Biochemist: The target is a nucleotidyltransferase family protein from Lentilactobacillus hilgardii. Its site mixes hydrophobic side chains, charges and strand backbone, so how does a 77-residue minibinder cover the greasy parts while satisfying the polar ones?

The target sequence is MASVKPSTYKLINDVDVVYFDPQRPRNDDQIIQASLIKRMPDYQWQVKNEAYMHHYDFKDAPKFTSIEDAISHFVETPTCIGAYLKGDDIEIIAPYGLTDLIQLKCQPIPMFQNNKTCLSIYQNRIQRKNWKKRWPNLAIINS

The starting binder is MEKIKIPKPLVSTEFLDILQEAHEVARKEGISDVYIIPYDTEGAAYDKKTGKLYLYVKTKNEVRIIAVVDFKKAKLN

Predicted complex (target, then binder):
Amino acid sequence: MASVKPSTYKLINDVDVVYFDPQRPRNDDQIIQASLIKRMPDYQWQVKNEAYMHHYDFKDAPKFTSIEDAISHFVETPTCIGAYLKGDDIEIIAPYGLTDLIQLKCQPIPMFQNNKTCLSIYQNRIQRKNWKKRWPNLAIINS
Amino acid sequence: MEKIKIPKPLVSTEFLDILQEAHEVARKEGISDVYIIPYDTEGAAYDKKTGKLYLYVKTKNEVRIIAVVDFKKAKLN
Repeated sequence: MASVKPSTYKLINDVDVVYFDPQRPRNDDQIIQASLIKRMPDYQWQVKNEAYMHHYDFKDAPKFTSIEDAISHFVETPTCIGAYLKGDDIEIIAPYGLTDLIQLKCQPIPMFQNNKTCLSIYQNRIQRKNWKKRWPNLAIINS
Repeated sequence: MEKIKIPKPLVSTEFLDILQEAHEVARKEGISDVYIIPYDTEGAAYDKKTGKLYLYVKTKNEVRIIAVVDFKKAKLN
């Protein structure tokens, strides 16, 4: 386990880890998640192989083609951003750019704006997540 | 697709440790890359004056910065 200098506070609680490997059984998520919990038990790890997540919001959605494709299908623009370790560097991928995150705007990606049903998935998610409580300056776009 | 490299001094040790541990566990399982979704962490704030994005945790009595992204030094769409 990597050593961290003690501080008064543990600042991160929920850690969403995603990857994309269609050659792997979905159950490998549980193996990776259990290992992370064992190594760093203070965090609530959630591990998902995005190769199996294309039907989360839509029964008939096609399979994703890459991790970038999967991240581009998260419901709102600020969540379509991933951070990963590449050698000694940290790299951010952002299929819709970083402008909305920089401006603290939350809006549905185009796929979730296409009709009432798609938009309601976004609206229900915004209500469940209650991000305005955590980020009071967040501008939530409902249309 | 926009890709931005973040210098390690602009990232908290806690976030870096999380990234490194996730990468190491995944590597042992033969997965080359894993991604953390930073917006779903505890919070974010952008300072227009400096061009910096702060990822932070808000507790009852304080705000703590866990990572800083400098968008003036990064390529944007």

Structural biologist: The structures and binding effects here are all model predictions, not experimental findings. We compare each mutant with the parent, the best design so far.

Biochemist: Binder I18, in the first helix, contacts target I12, V15, Y43 and W45, while E62 hydrogen-bonds to target Y9. Does I18P/E62I tend to improve or spoil binding?

Structural biologist: It is predicted to spoil it, and no reliable pose emerges. Proline may disrupt the helix, and isoleucine cannot make glutamate's hydrogen bond; either could be responsible.

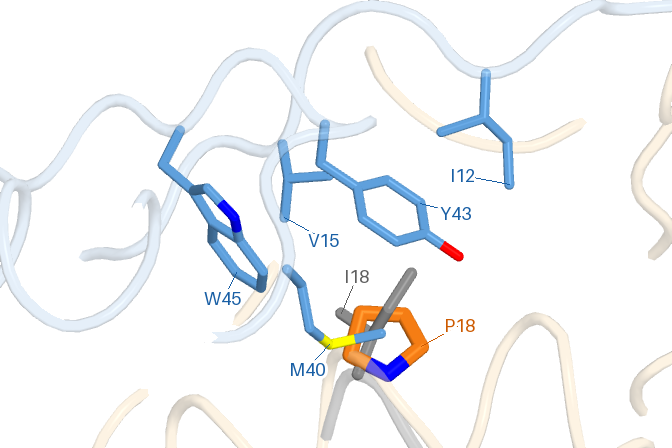
I18P beside target I12, V15, Y43 and W45, with the old side chain gray, the new one orange and target residues blue. These views use one predicted model apiece and draw its polar contacts as dashes; the discussion ignores those that don't recur across predictions.

Biochemist: Binder F15 lies against target I12 and A83, and Y39 against target P78, T79, L101, W131 and W135. Does F15R/Y39L strengthen or weaken the complex?

Structural biologist: It weakens the predicted complex, again leaving the pose uncertain. Two aromatic rings disappear together, and arginine plausibly brings charge to a hydrophobic patch.

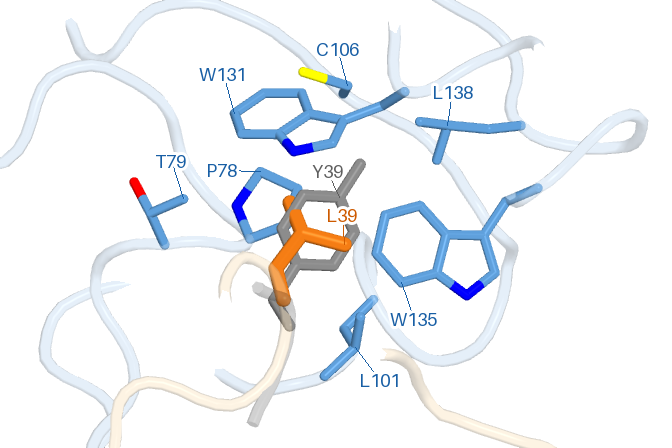
Y39L near target P78, T79, L101, W131 and W135.

Biochemist: How does I18L/E24D/G43N fare? Binder I18 has the contacts already described, E24 grazes target R39, and G43 grazes target W135.

Structural biologist: It fares better in the predictions and becomes the parent. L18 meets target M40, Y43 and W45, D24 has no consistent partner, and N43 brushes target D14 and V15. Leucine suits helices and may fit this patch better, though its contribution isn't isolated.

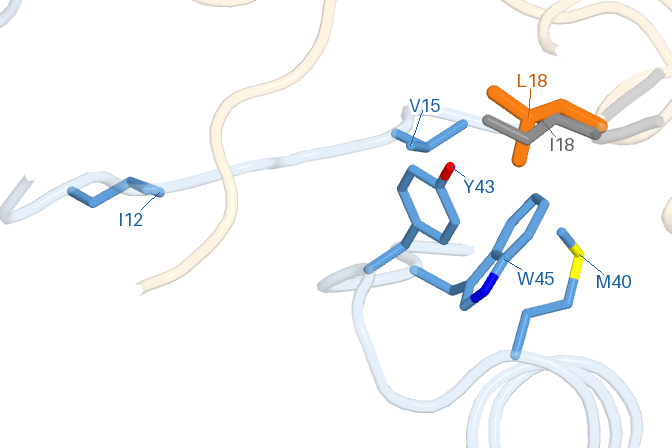
I18L among target M40, Y43 and W45.

Biochemist: Binder I31 rests on target Y19 and R24, while T41 has no regular contact. Would you expect I31Y/T41E to help engagement?

Structural biologist: No, it should hinder it. Yet Y31 hydrogen-bonds to target R24 and D28, and E41 forms a salt bridge with target R134. Perhaps these polar contacts don't repay the cost of shedding water.

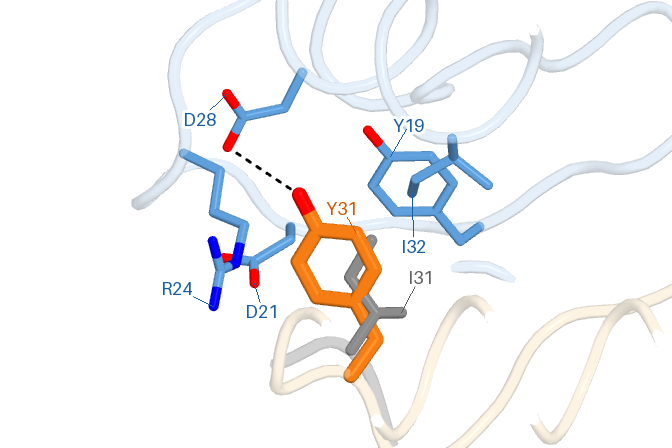
I31Y near target Y19, R24, D28 and I32.

Biochemist: And I31F alone, at that same contact with target Y19 and R24: does it improve or spoil binding?

Structural biologist: It spoils predicted binding. The ring adds target D28 and I32, but binder A22 loses target V17 and binder D33 loses target Y84. Both aromatics tried here may be too bulky for the surrounding packing.

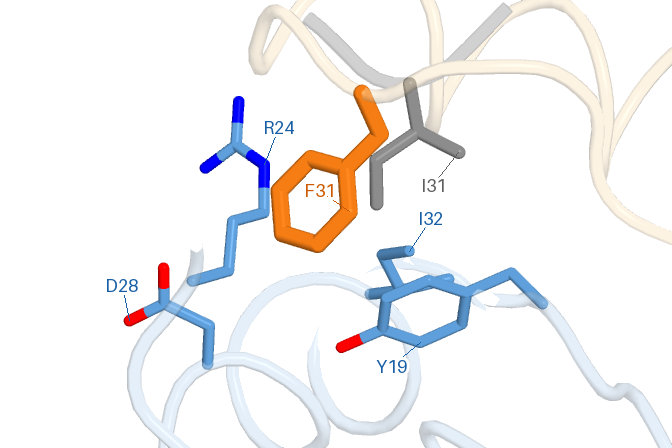
I31F beside target Y19, R24, D28 and I32.

Biochemist: Binder A22, in the first helix, touches target V17. Does A22I strengthen or weaken the complex?

Structural biologist: The prediction is that it weakens it. Isoleucine also reaches target W45, but binder F15 loses target A83 and binder L19 loses target L85. The extra bulk probably shifts the helix.

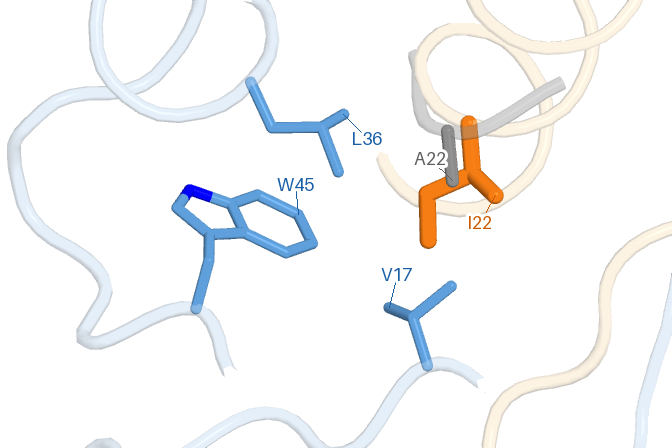
A22I near target V17, L36 and W45.

Biochemist: How does T41L fare, given that this binder loop threonine has no lasting partner?

Structural biologist: It is predicted to fare better, so we carry it forward. Leucine nestles among target P78, C106, W131 and L138, and its backbone hydrogen-bonds to target W135. It apparently fills a hydrophobic pocket that threonine leaves unused.

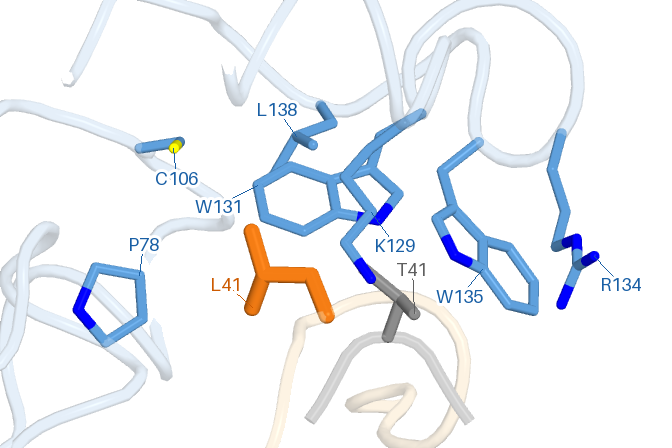
T41L among target P78, C106, W131, W135 and L138.

Biochemist: Binder I37 pairs its backbone with target D16 and contacts target V18, I71 and F74. Binder E42 makes a salt bridge and a backbone hydrogen bond with target R134. Should I37M/E42D help?

Structural biologist: Yes, it should help, and it is the new parent. M37 keeps the pairing and lies along target D16, V18 and F74. D42 keeps its backbone bond, moves its salt bridge to target K129 and hydrogen-bonds to target W131. The shorter acid may be better placed, but methionine could also contribute.

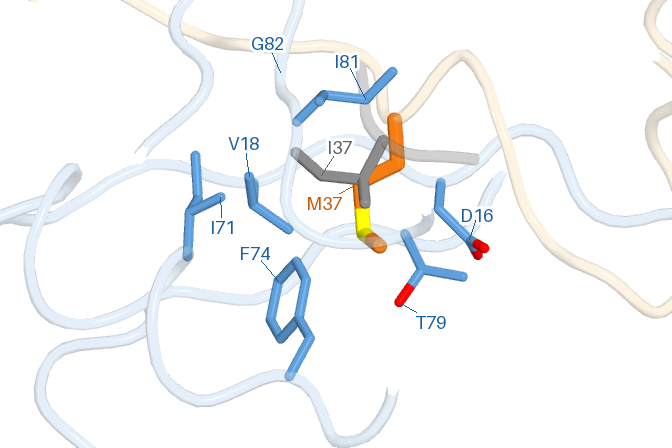
I37M beside target D16, V18 and F74.

Biochemist: Binder P7 skims target D89, L19 contacts target L85 and I90, and E29 has a backbone hydrogen bond to target R24. Does P7K/L19V/E29L improve or spoil binding?

Structural biologist: It spoils it badly in the model. V19 and L29 keep their partners, and K7 meets target E91. However, the binder's first strand slips two residues, so I4 pairs with target A94 instead of I92. Removing proline might permit that slip, though this mutant can't establish it.

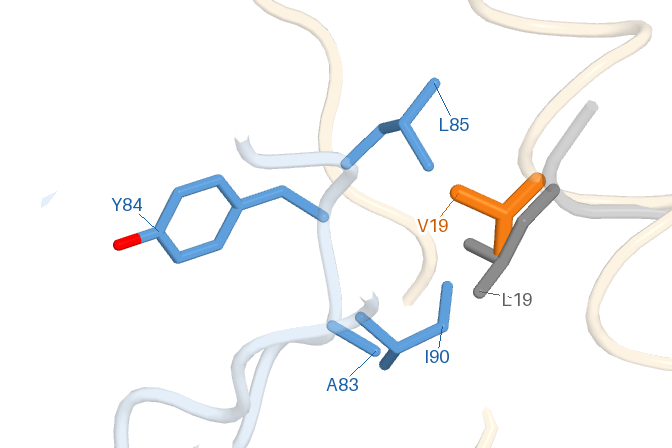
L19V near target Y84, L85 and I90.

Biochemist: Binder Y54 has no persistent target contact, while Y56 lies on target V4 and P6 and hydrogen-bonds to the V4 backbone. Does Y54G/Y56R strengthen or weaken the complex?

Structural biologist: It is expected to weaken it. G54 still has no partner, and R56 moves to target N13 and R134. Repulsion from that arginine is one possible cause; glycine loosening the binder's strand is another.

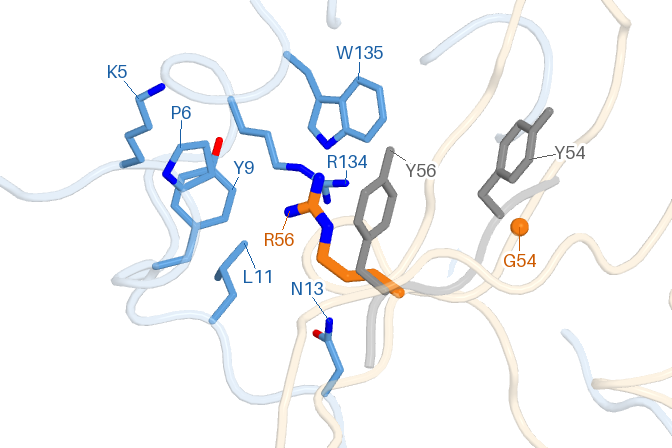
Y56R and Y54G, with target P6, N13 and R134.

Biochemist: Binder Y35 covers target I67, G82, A83, Y84 and I93, and Y39 contacts target P78, T79 and L101. Binder R64 forms a salt bridge with target D42 and hydrogen-bonds to target Y43. How does Y35E/Y39F/R64E fare?

Structural biologist: Far worse, by prediction. E35 keeps its backbone pairing with target V18 but puts charge on a hydrophobic surface. F39 shifts toward target I81 and I92, and E64 loses both partners. Any of these could cost binding.

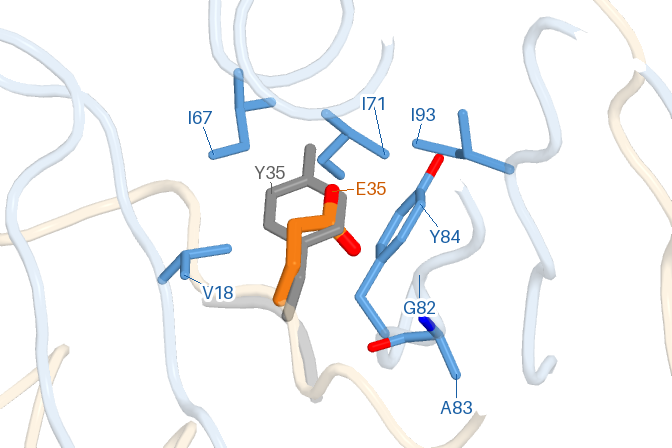
Y35E near target V18, I67, Y84 and I93.

Biochemist: Binder I6 pairs its backbone with target I90 and leans on target I92. Would you expect I6V to help?

Structural biologist: No, it should hinder engagement. Valine preserves both interactions, so the contacts offer little explanation, although binder L41 loses target E76.

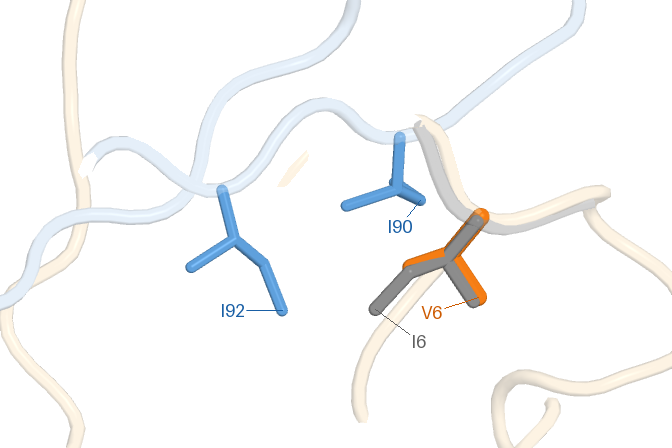
I6V beside target I90 and I92.

Biochemist: Binder K3 touches target E91 and I93, and L41 occupies the pocket by target C106, W131 and L138. Does K3R/L41D improve or spoil binding?

Structural biologist: It greatly spoils predicted binding. R3 gains a salt bridge with target E68, but D41 only brushes target W131 and R134. Vacating the pocket is the likelier cause, consistent with leucine's benefit there.

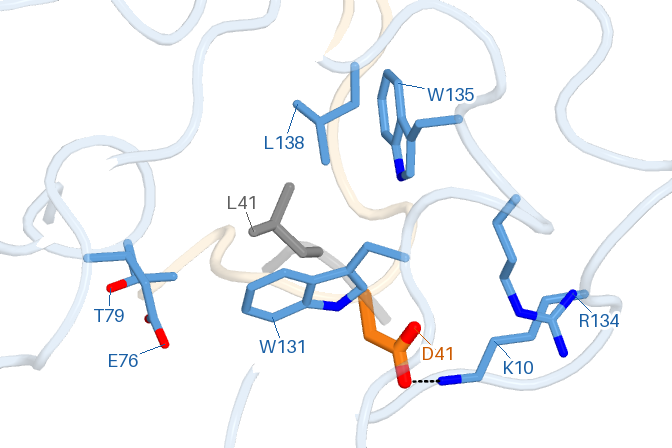
L41D near target W131, R134 and L138.

Biochemist: Binder G30 grazes target R24, Y39 sits on target P78, T79 and L101, and Y56 on target V4 and P6. Does G30Q/Y39D/Y56M strengthen or weaken the complex?

Structural biologist: It weakens the modelled complex. Q30 changes little, M56 moves to target R134 and W135, and D39 leaves tyrosine's patch to sit near target D16. Lost aromatic packing and repulsion between the acids may both matter.

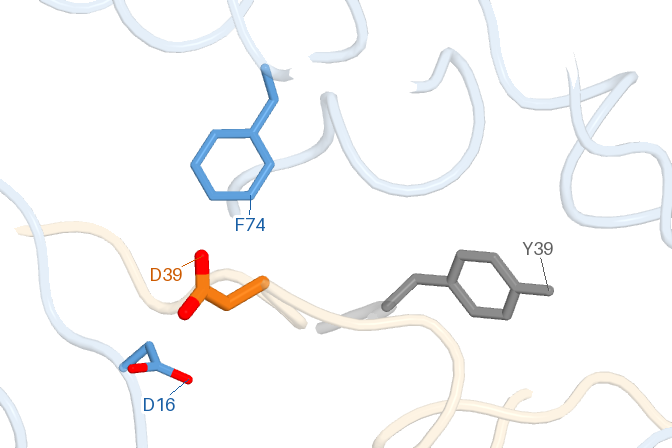
Y39D near target D16 and F74, with the old binder superimposed on the new pose.

Biochemist: Binder I4 pairs its backbone with target I92 and contacts the side chains of target I92 and L98. How does I4L fare?

Structural biologist: It is predicted to fare much worse. The pairing survives, but both side-chain contacts vanish, as do distant ones such as binder L18 with target V15. Isoleucine's beta branch probably suits this strand in a way its isomer cannot.

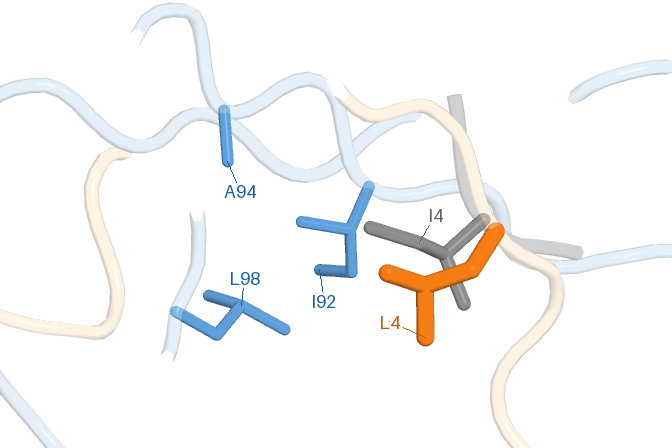
I4L beside target I92, A94 and L98.

Biochemist: Binder I6 lies on target I92, F15 on target A83, and Q20 on target L85. Should I6V/F15I/Q20E help?

Structural biologist: No, it should hinder engagement severely. V6 and E20 retain their partners, whereas I15 hardly reaches target A83 and I90. Valine alone is already unfavorable in this parent, and losing the ring may add to the damage.

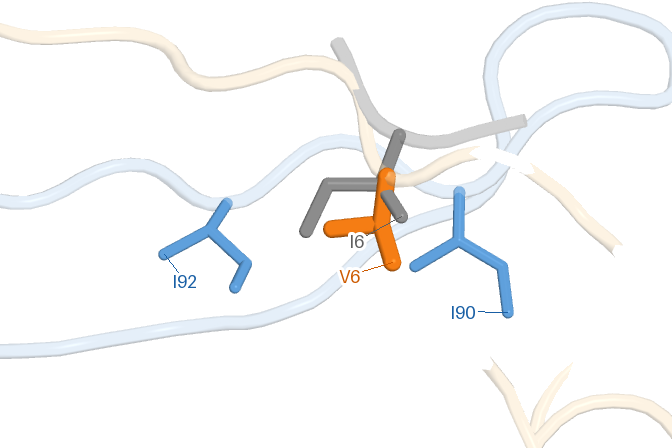
I6V against target I90 and I92 in the triple mutant.

Biochemist: Binder M37 lies along target D16, V18 and F74, and K58 touches target N13. Does M37R/K58N improve or spoil binding?

Structural biologist: It improves predicted binding and becomes the parent. R37 preserves methionine's contacts, and its charge may complement target D16. N58 hydrogen-bonds to the target L11 backbone and pairs its own backbone with target N13, while binder K60 pairs with target D42. That added bonding could explain the gain, but the substitutions aren't separated.

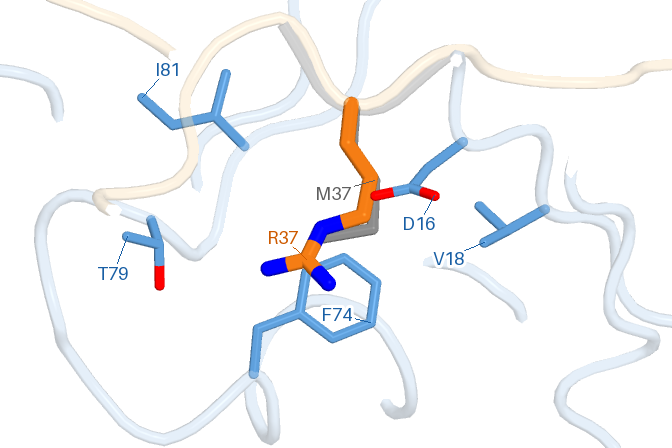
M37R beside target D16, V18 and F74.

Biochemist: Binder Y39 still covers target P78, T79 and L101, and D40 sits near the like-charged target D16. Does Y39S/D40I strengthen or weaken the complex?

Structural biologist: It sharply weakens the predicted complex. I40 takes over tyrosine's patch, while S39 hydrogen-bonds to the target D14 backbone. The loop seems to rearrange, at a cost that removing the acid doesn't offset.

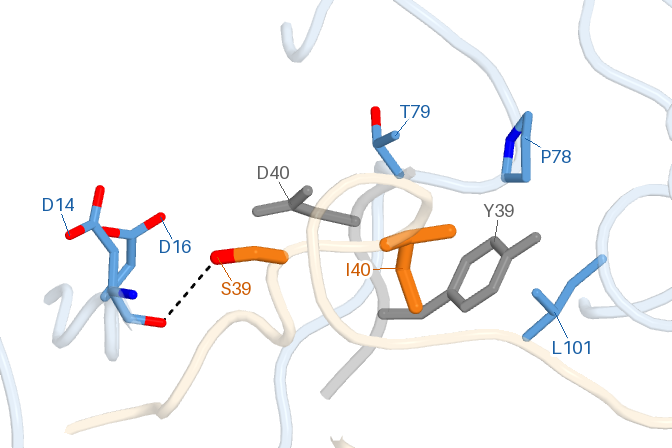
Y39S and D40I near target D14, P78, T79 and L101, with the old binder superimposed on the new pose.

Biochemist: Binder I6 now contacts target I90 and I92, and A45 touches target W135. How does I6V/A45F fare?

Structural biologist: About equally in the predictions, so the parent stands. V6 keeps its backbone pairing but loses side-chain contact with target I90, and F45 remains on target W135. The ring might offset a cost from valine, but it isn't tested alone.

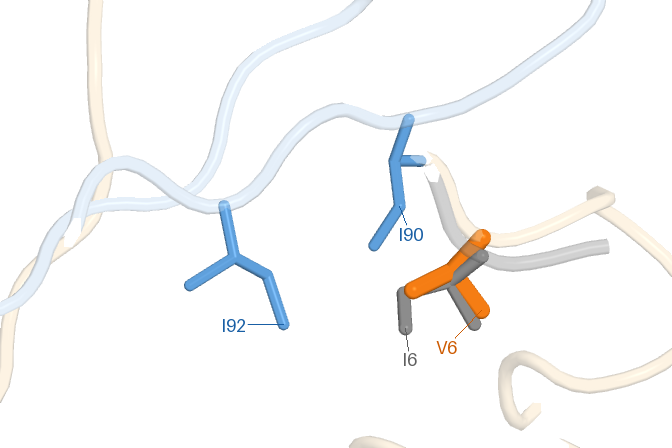
I6V beside target I90 and I92 in the double mutant.

Biochemist: Which design is best overall?

Structural biologist: The one carrying I18L/E24D/M37R/T41L/E42D/G43N/K58N, with position 37 counted from its intermediate methionine, originally isoleucine. It is predicted to bind far better than the start, with a confidently modelled interface.

Its sequence is MEKIKIPKPLVSTEFLDLLQEAHDVARKEGISDVYIRPYDLDNAAYDKKTGKLYLYVNTKNEVRIIAVVDFKKAKLN

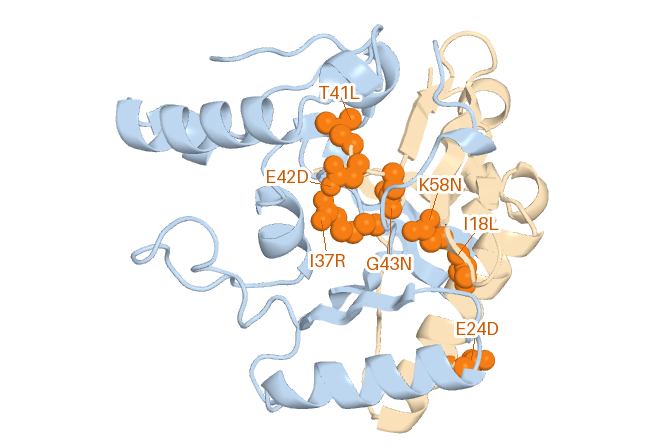
The final complex, with the target pale blue, the binder pale orange and side chains differing from the start as orange spheres.

Biochemist: What does this target want from a binder?

Structural biologist: The predictions favor backbone pairing supported by well-fitted hydrophobic side chains. The binder's first strand pairs with target I90, I92 and A94, while binder positions 35 to 37 pair with target V18, A83 and D16. The clearest single preferences are isoleucine at binder position 4, leucine at 41 in the pocket by target W131, and modest bulk at 22 and 31. Isoleucine also looks safer than valine at 6.

Combined substitutions suggest, less firmly, keeping aromatics at binder positions 15, 35, 39 and 56 and leucine at 18. Binder R37, D42, N58 and R64 suit the polar partners around them.

The predictions discourage acids at binder positions 35, 39 and 41, proline within the first helix, and anything that shifts the strand pairing. An added salt bridge or hydrogen bond is not enough by itself, since several mutants gain one and still lose predicted binding.